# Editing a minibinder against an RNA polymerase sigma factor

The target is an RNA polymerase sigma factor from Planctomycetota, or possibly one domain of it. Sigma factors direct bacterial RNA polymerase to promoters.

Target sequence: MMDDEALVHASRKGDRIAFDTLVGRYARAVLARQFAWTKDGSVAEDLAQETFLRAWQGLSRLKDPKAFGSWLLSISGFVGQEWLRRKQSEQRVRATLAPPPGPPRKDEGPDLPLARAVAELPPEVQHLLALRHDLGLTCEEIAKELGRPLGSVTKTLSRAYEQLRNRLEPT

The site is mostly helical. It includes a nonpolar surface formed by target L112, P113, L114, V118, L129, L164 and L168, along with polar and charged residues such as H133, D134 and R165, and the terminal loop around P170. The binder has 84 residues and faces this site with its first and third helices.

Starting binder sequence: SSPGYTPAEARRIVIMIAQILFDLQQQAVRDARGKSPEERRRILLRGQRDALAELRRLARANRLSRRDFRKVLKYLNFLFAIFL

All structures and binding outcomes here are predictions, with no affinity measurements behind them. Each step makes one edit to the baseline, the best design up to that point, and is compared with it.

## Step 1: Q19→D

Q: What happens when glutamine 19, in the binder's first helix, becomes aspartate?

A: Predicted binding is stronger, and D19 enters the baseline. The glutamine rests against target L112, whereas the shorter, negatively charged aspartate only grazes L112 and P113. These lighter contacts do not explain the gain.

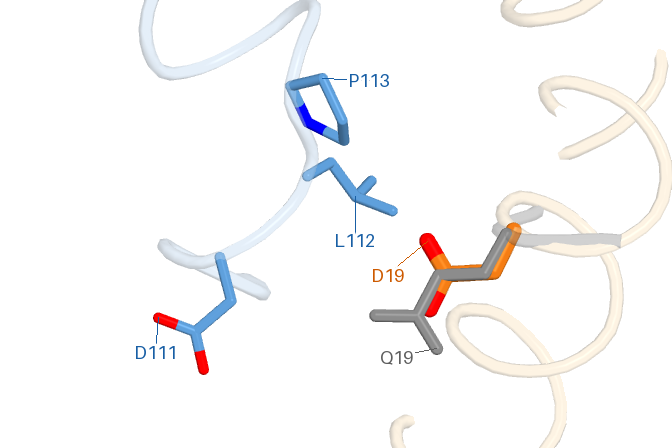
Q19→D near target D111, L112 and P113, with the old side chain in gray, the new one in orange and target residues in blue. Dashes in these pictures mark polar contacts in a single prediction; the text goes by what most predictions agree on, which may be fewer bonds.

## Step 2: R33→I

Q: How does isoleucine fare in place of arginine 33, in a binder loop?

A: The design ranks about the same, so R33 stays. The arginine makes a hydrogen bond to the backbone of target P170. Isoleucine's side chain cannot do this and finds no lasting partner, which suggests that the bond contributes little in this baseline.

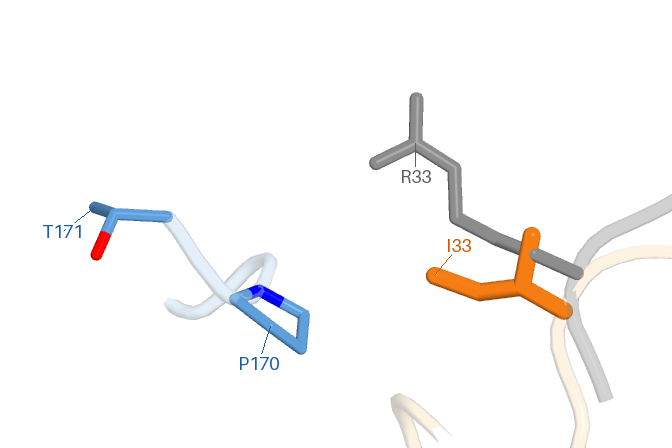
R33→I with target P170 and T171.

## Step 3: Y75→V

Q: What follows from exchanging tyrosine 75, in the binder's third helix, for the smaller valine?

A: Predicted affinity decreases, and Y75 is retained. The tyrosine lies against target L112 and L114, while valine just brushes L114. The pose also shifts, with binder R33 gaining a salt bridge to target E169 and binder F83 settling against the same residue. These additions apparently do not make up for the lost cover over the leucines.

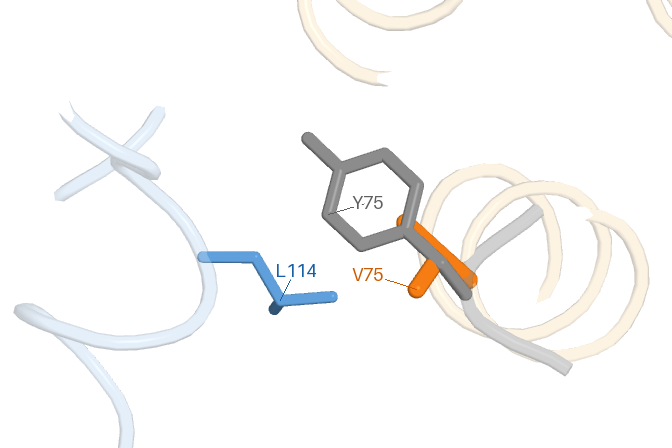
Y75→V beside target L114, with the old binder superimposed on the new pose.

## Step 4: F83→I

Q: Binder F83 sits in the third helix, near the end of the chain. What does isoleucine do there?

A: It ranks far worse and is dropped. The phenylalanine ring presses against target R165 and L168, but the variant cannot be placed reliably on the target, so its contacts are unknown. Both side chains are nonpolar, so the ring's reach or flat shape probably matters.

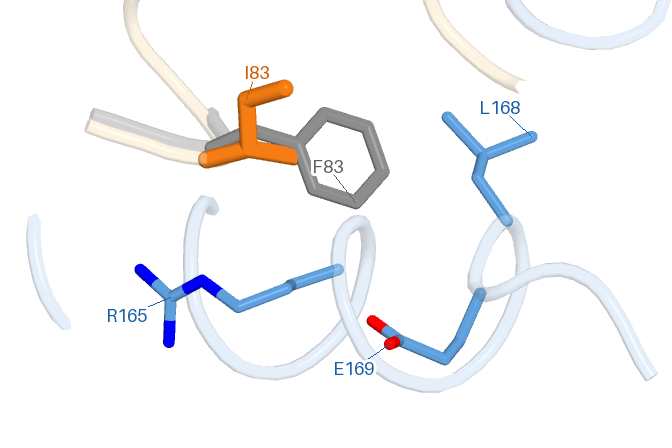
F83→I overlaid on the earlier design's pose, with target R165, L168 and E169.

## Step 5: D23→A

Q: What is the effect of trimming aspartate 23, in the binder's first helix, to alanine?

A: The predicted effect is positive, and the baseline now carries Q19→D + D23→A. Neither residue at position 23 holds a contact with the target. Elsewhere, binder R33 gains a salt bridge to target E169, and binder F83 also meets E169.

The benefit may be indirect: alanine favors helices, and the edit removes a negative charge one turn from binder D19. The E169 contacts are an incomplete explanation, since they also appear in step 3, where the design ranks worse.

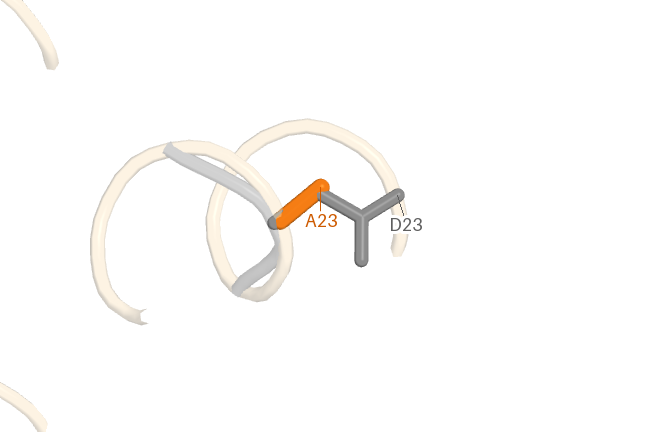
D23→A with the old binder superimposed on the new pose and no target residue near enough to draw.

## Step 6: I82→E

Q: How does the design respond when isoleucine 82, in the binder's third helix, becomes glutamate?

A: Predicted binding is much weaker, so I82 remains. The isoleucine nestles against target L164 and R165, and its backbone forms a hydrogen bond with R165. Glutamate could in principle pair with that arginine, but the variant yields no trustworthy pose. One likely cost is putting a charge against the nonpolar L164.

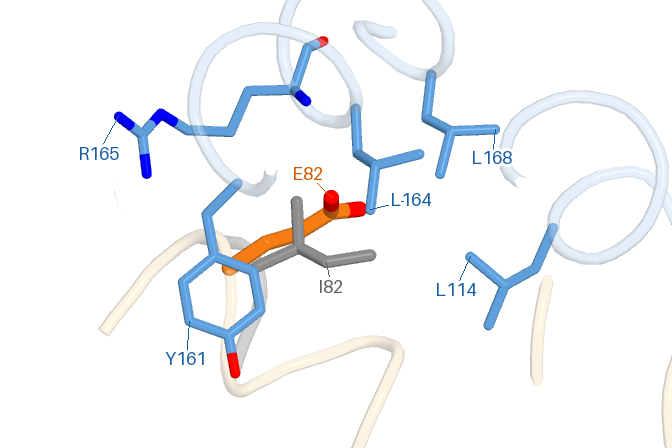
I82→E overlaid on the earlier design's pose, among target L114, Y161, L164, R165 and L168.

## Step 7: R67→Y

Q: What if tyrosine replaces arginine 67 in the binder's third helix?

A: Predicted affinity is essentially unchanged, and the baseline keeps R67. Although this arginine hydrogen-bonds to target S42 in the starting design, it has no consistent partner in the current baseline. Tyrosine leans against target Q49, showing that an added contact need not improve a design's rank.

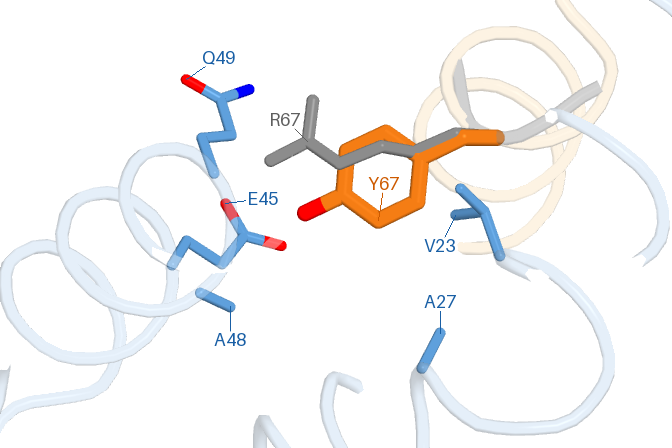
R67→Y with target V23, A27, E45, A48 and Q49, the old binder superimposed on the new pose.

## Step 8: Y75→F

Q: Phenylalanine is tyrosine without the hydroxyl. How does it do at binder position 75, in the third helix?

A: It comes out far behind in the prediction, and Y75 stays. The tyrosine covers target L112 and L114, while the variant has no dependable placement. It is tempting to credit the hydroxyl, but no hydrogen bond from it to the target is seen, and valine also lacks it yet loses less. The contacts do not explain the size of this drop.

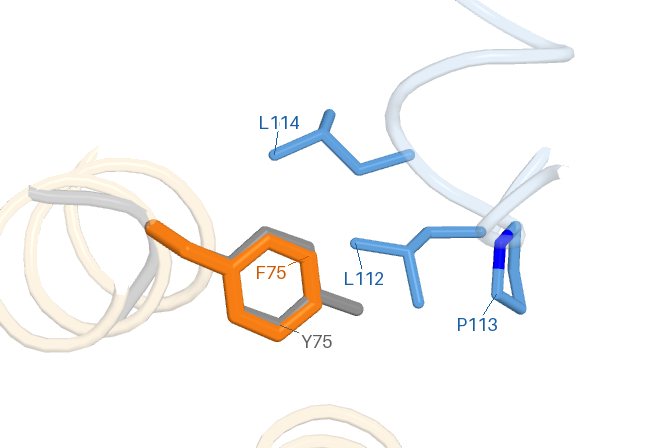
Y75→F overlaid on the earlier design's pose, next to target L112, P113 and L114.

## Step 9: F78→W

Q: What comes of enlarging phenylalanine 78, in the binder's third helix, to tryptophan?

A: The predicted effect is strongly negative, and the edit is discarded. F78 fits among target L114, V118, L129, H133 and L164. Tryptophan keeps most of these neighbors and adds a hydrogen bond to H133, but loses L164, while binder I82 picks up target L114. The larger ring plausibly fits this mostly nonpolar pocket less well, at a cost the new bond cannot repay.

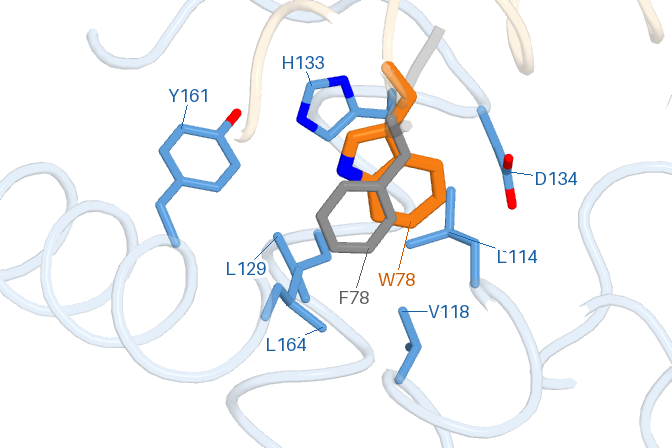
F78→W among target L114, V118, L129, H133, D134, Y161 and L164.

## Step 10: I82→L

Q: How does leucine compare with its isomer isoleucine at binder position 82, in the third helix?

A: Predicted affinity decreases sharply, leaving I82 in place. Leucine preserves the contact with target L164 and the backbone hydrogen bond to R165, but its side chain lies against Y161 instead of R165. Since size and nonpolar character are conserved, the position of the branch seems to matter.

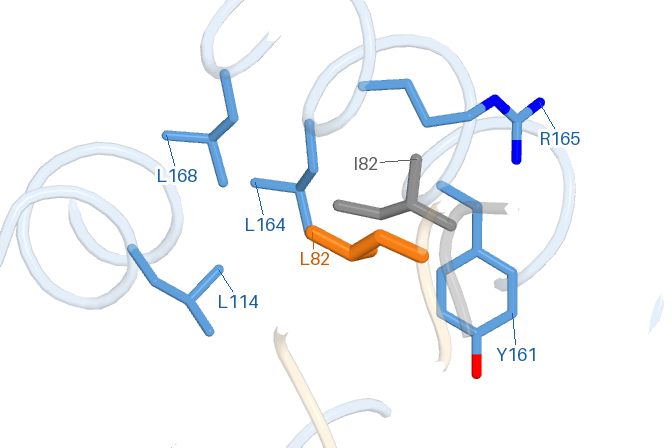
I82→L with target L114, Y161, L164, R165 and L168.

## Step 11: F83→W

Q: What happens when phenylalanine 83, in the binder's third helix, becomes tryptophan?

A: The variant comes out ahead in the prediction, making the baseline Q19→D + D23→A + F83→W. Tryptophan rests on target R165 and L168 as phenylalanine does, and gives up the contact with E169. Its broader ring may cover the arginine and leucine more fully. A preference for a large, flat side chain would also fit the poor result with isoleucine in step 4.

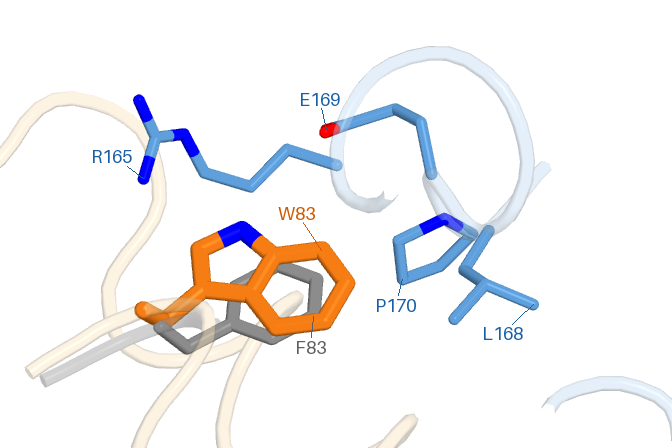
F83→W beside target R165, L168, E169 and P170.

## Step 12: R40→Q

Q: What does neutral glutamine do in place of arginine 40, in the binder's second helix?

A: The design ranks worse, so R40 is kept. Neither side chain engages the target consistently, and although binder I15 gains a contact with target P110, that does not account for the loss. An effect on the binder's own fold or overall charge is possible.

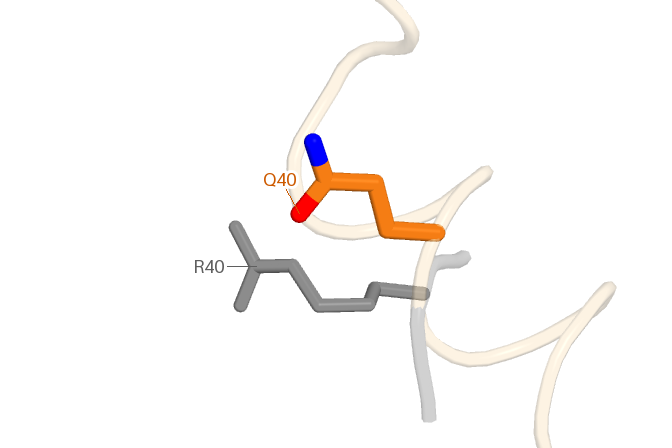
R40→Q, with no target residue close enough to show.

## Step 13: A61→E

Q: How does the binder fare with glutamate replacing alanine 61 in its second helix?

A: The predicted effect is neutral, and A61 remains. Neither residue keeps in touch with the target, and the position appears to tolerate a longer, charged side chain.

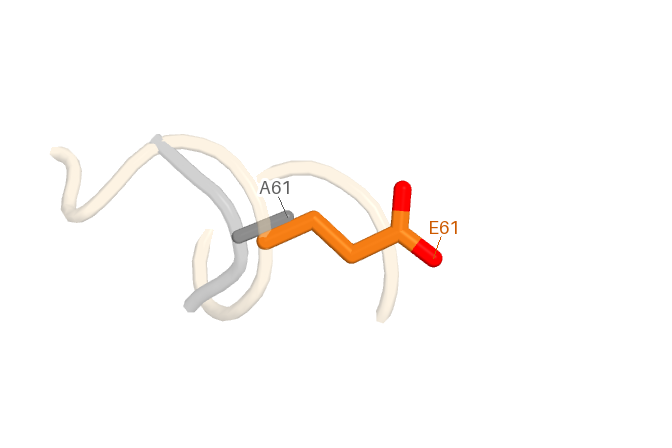
A61→E, with no target residue within drawing range.

## Step 14: I82→L

Q: With W83 now beside it in the binder's third helix, what does leucine do at position 82?

A: Predicted binding is again far weaker, and the baseline holds. I82 still meets target L164 and R165 and keeps its backbone hydrogen bond to R165. This time the leucine variant has no reliable pose from which to read contacts. The preference for isoleucine thus persists with either aromatic neighbor.

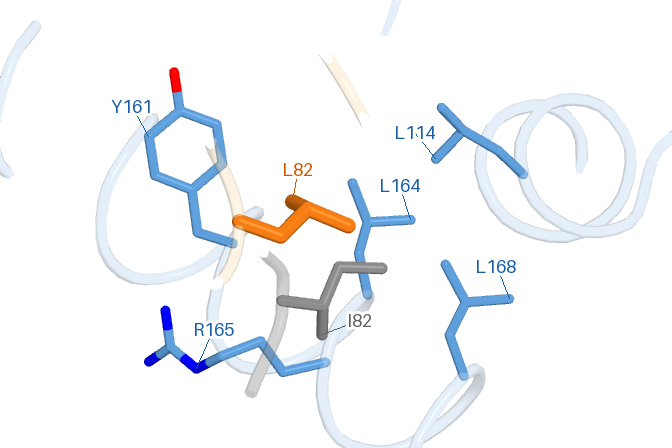
I82→L shown among target L114, Y161, L164, R165 and L168.

## Step 15: I15→V

Q: What results from shortening isoleucine 15, in the binder's first helix, to valine?

A: The two designs come out about level in the prediction, and I15 stays. In this baseline isoleucine only skims target L112, and valine does likewise, so there seems to be little packing to lose.

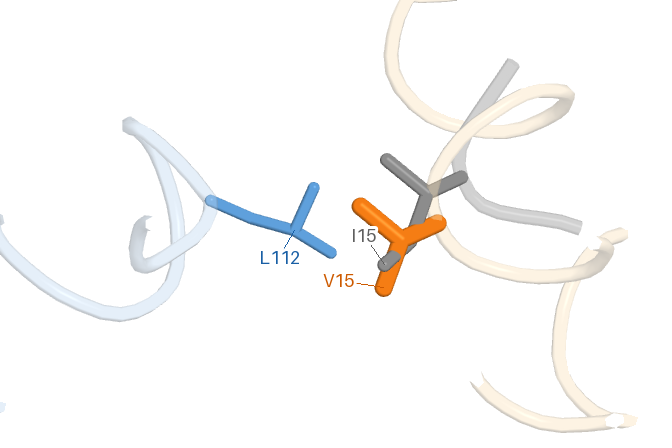
I15→V next to target L112.

## Step 16: I20→V

Q: How does valine compare with isoleucine at position 20 of the binder's first helix?

A: Predicted binding hardly changes, and the edit is not carried forward. Neither residue has a persistent target contact, which is consistent with the missing methyl group making little difference.

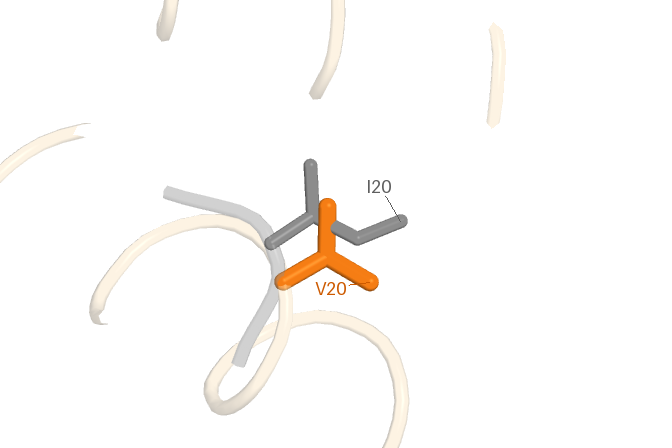
I20→V, with no target residue near enough to appear.

## The design with Q19→D + D23→A + F83→W

The best design overall carries these three edits. It ranks far better than the start, and its interface is predicted with confidence.

Final binder sequence: SSPGYTPAEARRIVIMIADILFALQQQAVRDARGKSPEERRRILLRGQRDALAELRRLARANRLSRRDFRKVLKYLNFLFAIWL

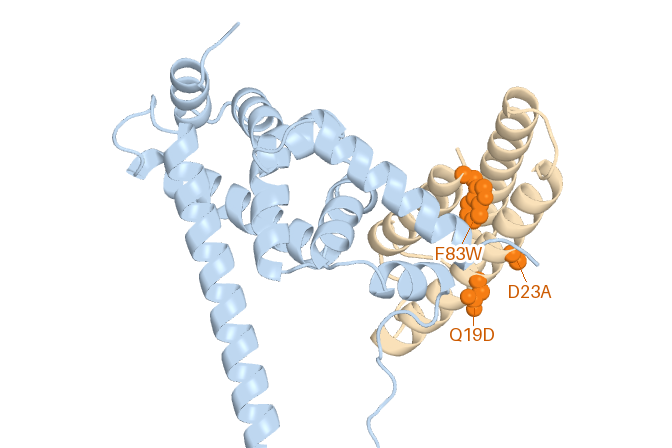
The whole final complex, with the target in pale blue, the binder in pale orange and the side chains from Q19→D + D23→A + F83→W as orange spheres.

## What this target wants from a binder

The predictions favor closely fitted nonpolar and aromatic side chains on the binder's third helix. They prefer phenylalanine at 78 for the pocket of target L114, V118, L129, H133 and L164, and isoleucine at 82 against target L164 and R165. They also favor tyrosine at 75 over target L112 and L114, and a broad aromatic ring at 83 against target R165 and L168, with tryptophan the best of those tried.

Other modelled contacts surround this core, though no edit tests them. Binder A18, F22 and L79 meet target L112, P113 and L114, respectively. Binder Q26, V29 and R30 gather around target P170, and binder K74 pairs with target E45 and hydrogen-bonds to the backbone of D134.

Binder R33 and R67 end up in salt bridges with target E169 and D46, but replacing either in an earlier baseline changes little. On the first helix, the predictions favor aspartate at 19 and alanine at 23, for reasons the contacts leave open.

The edits to avoid, by these predictions, are valine or phenylalanine at binder position 75, tryptophan at 78, glutamate or leucine at 82, isoleucine at 83 and, away from the interface, glutamine at 40. In the core, even a chemically similar replacement can carry a large predicted cost.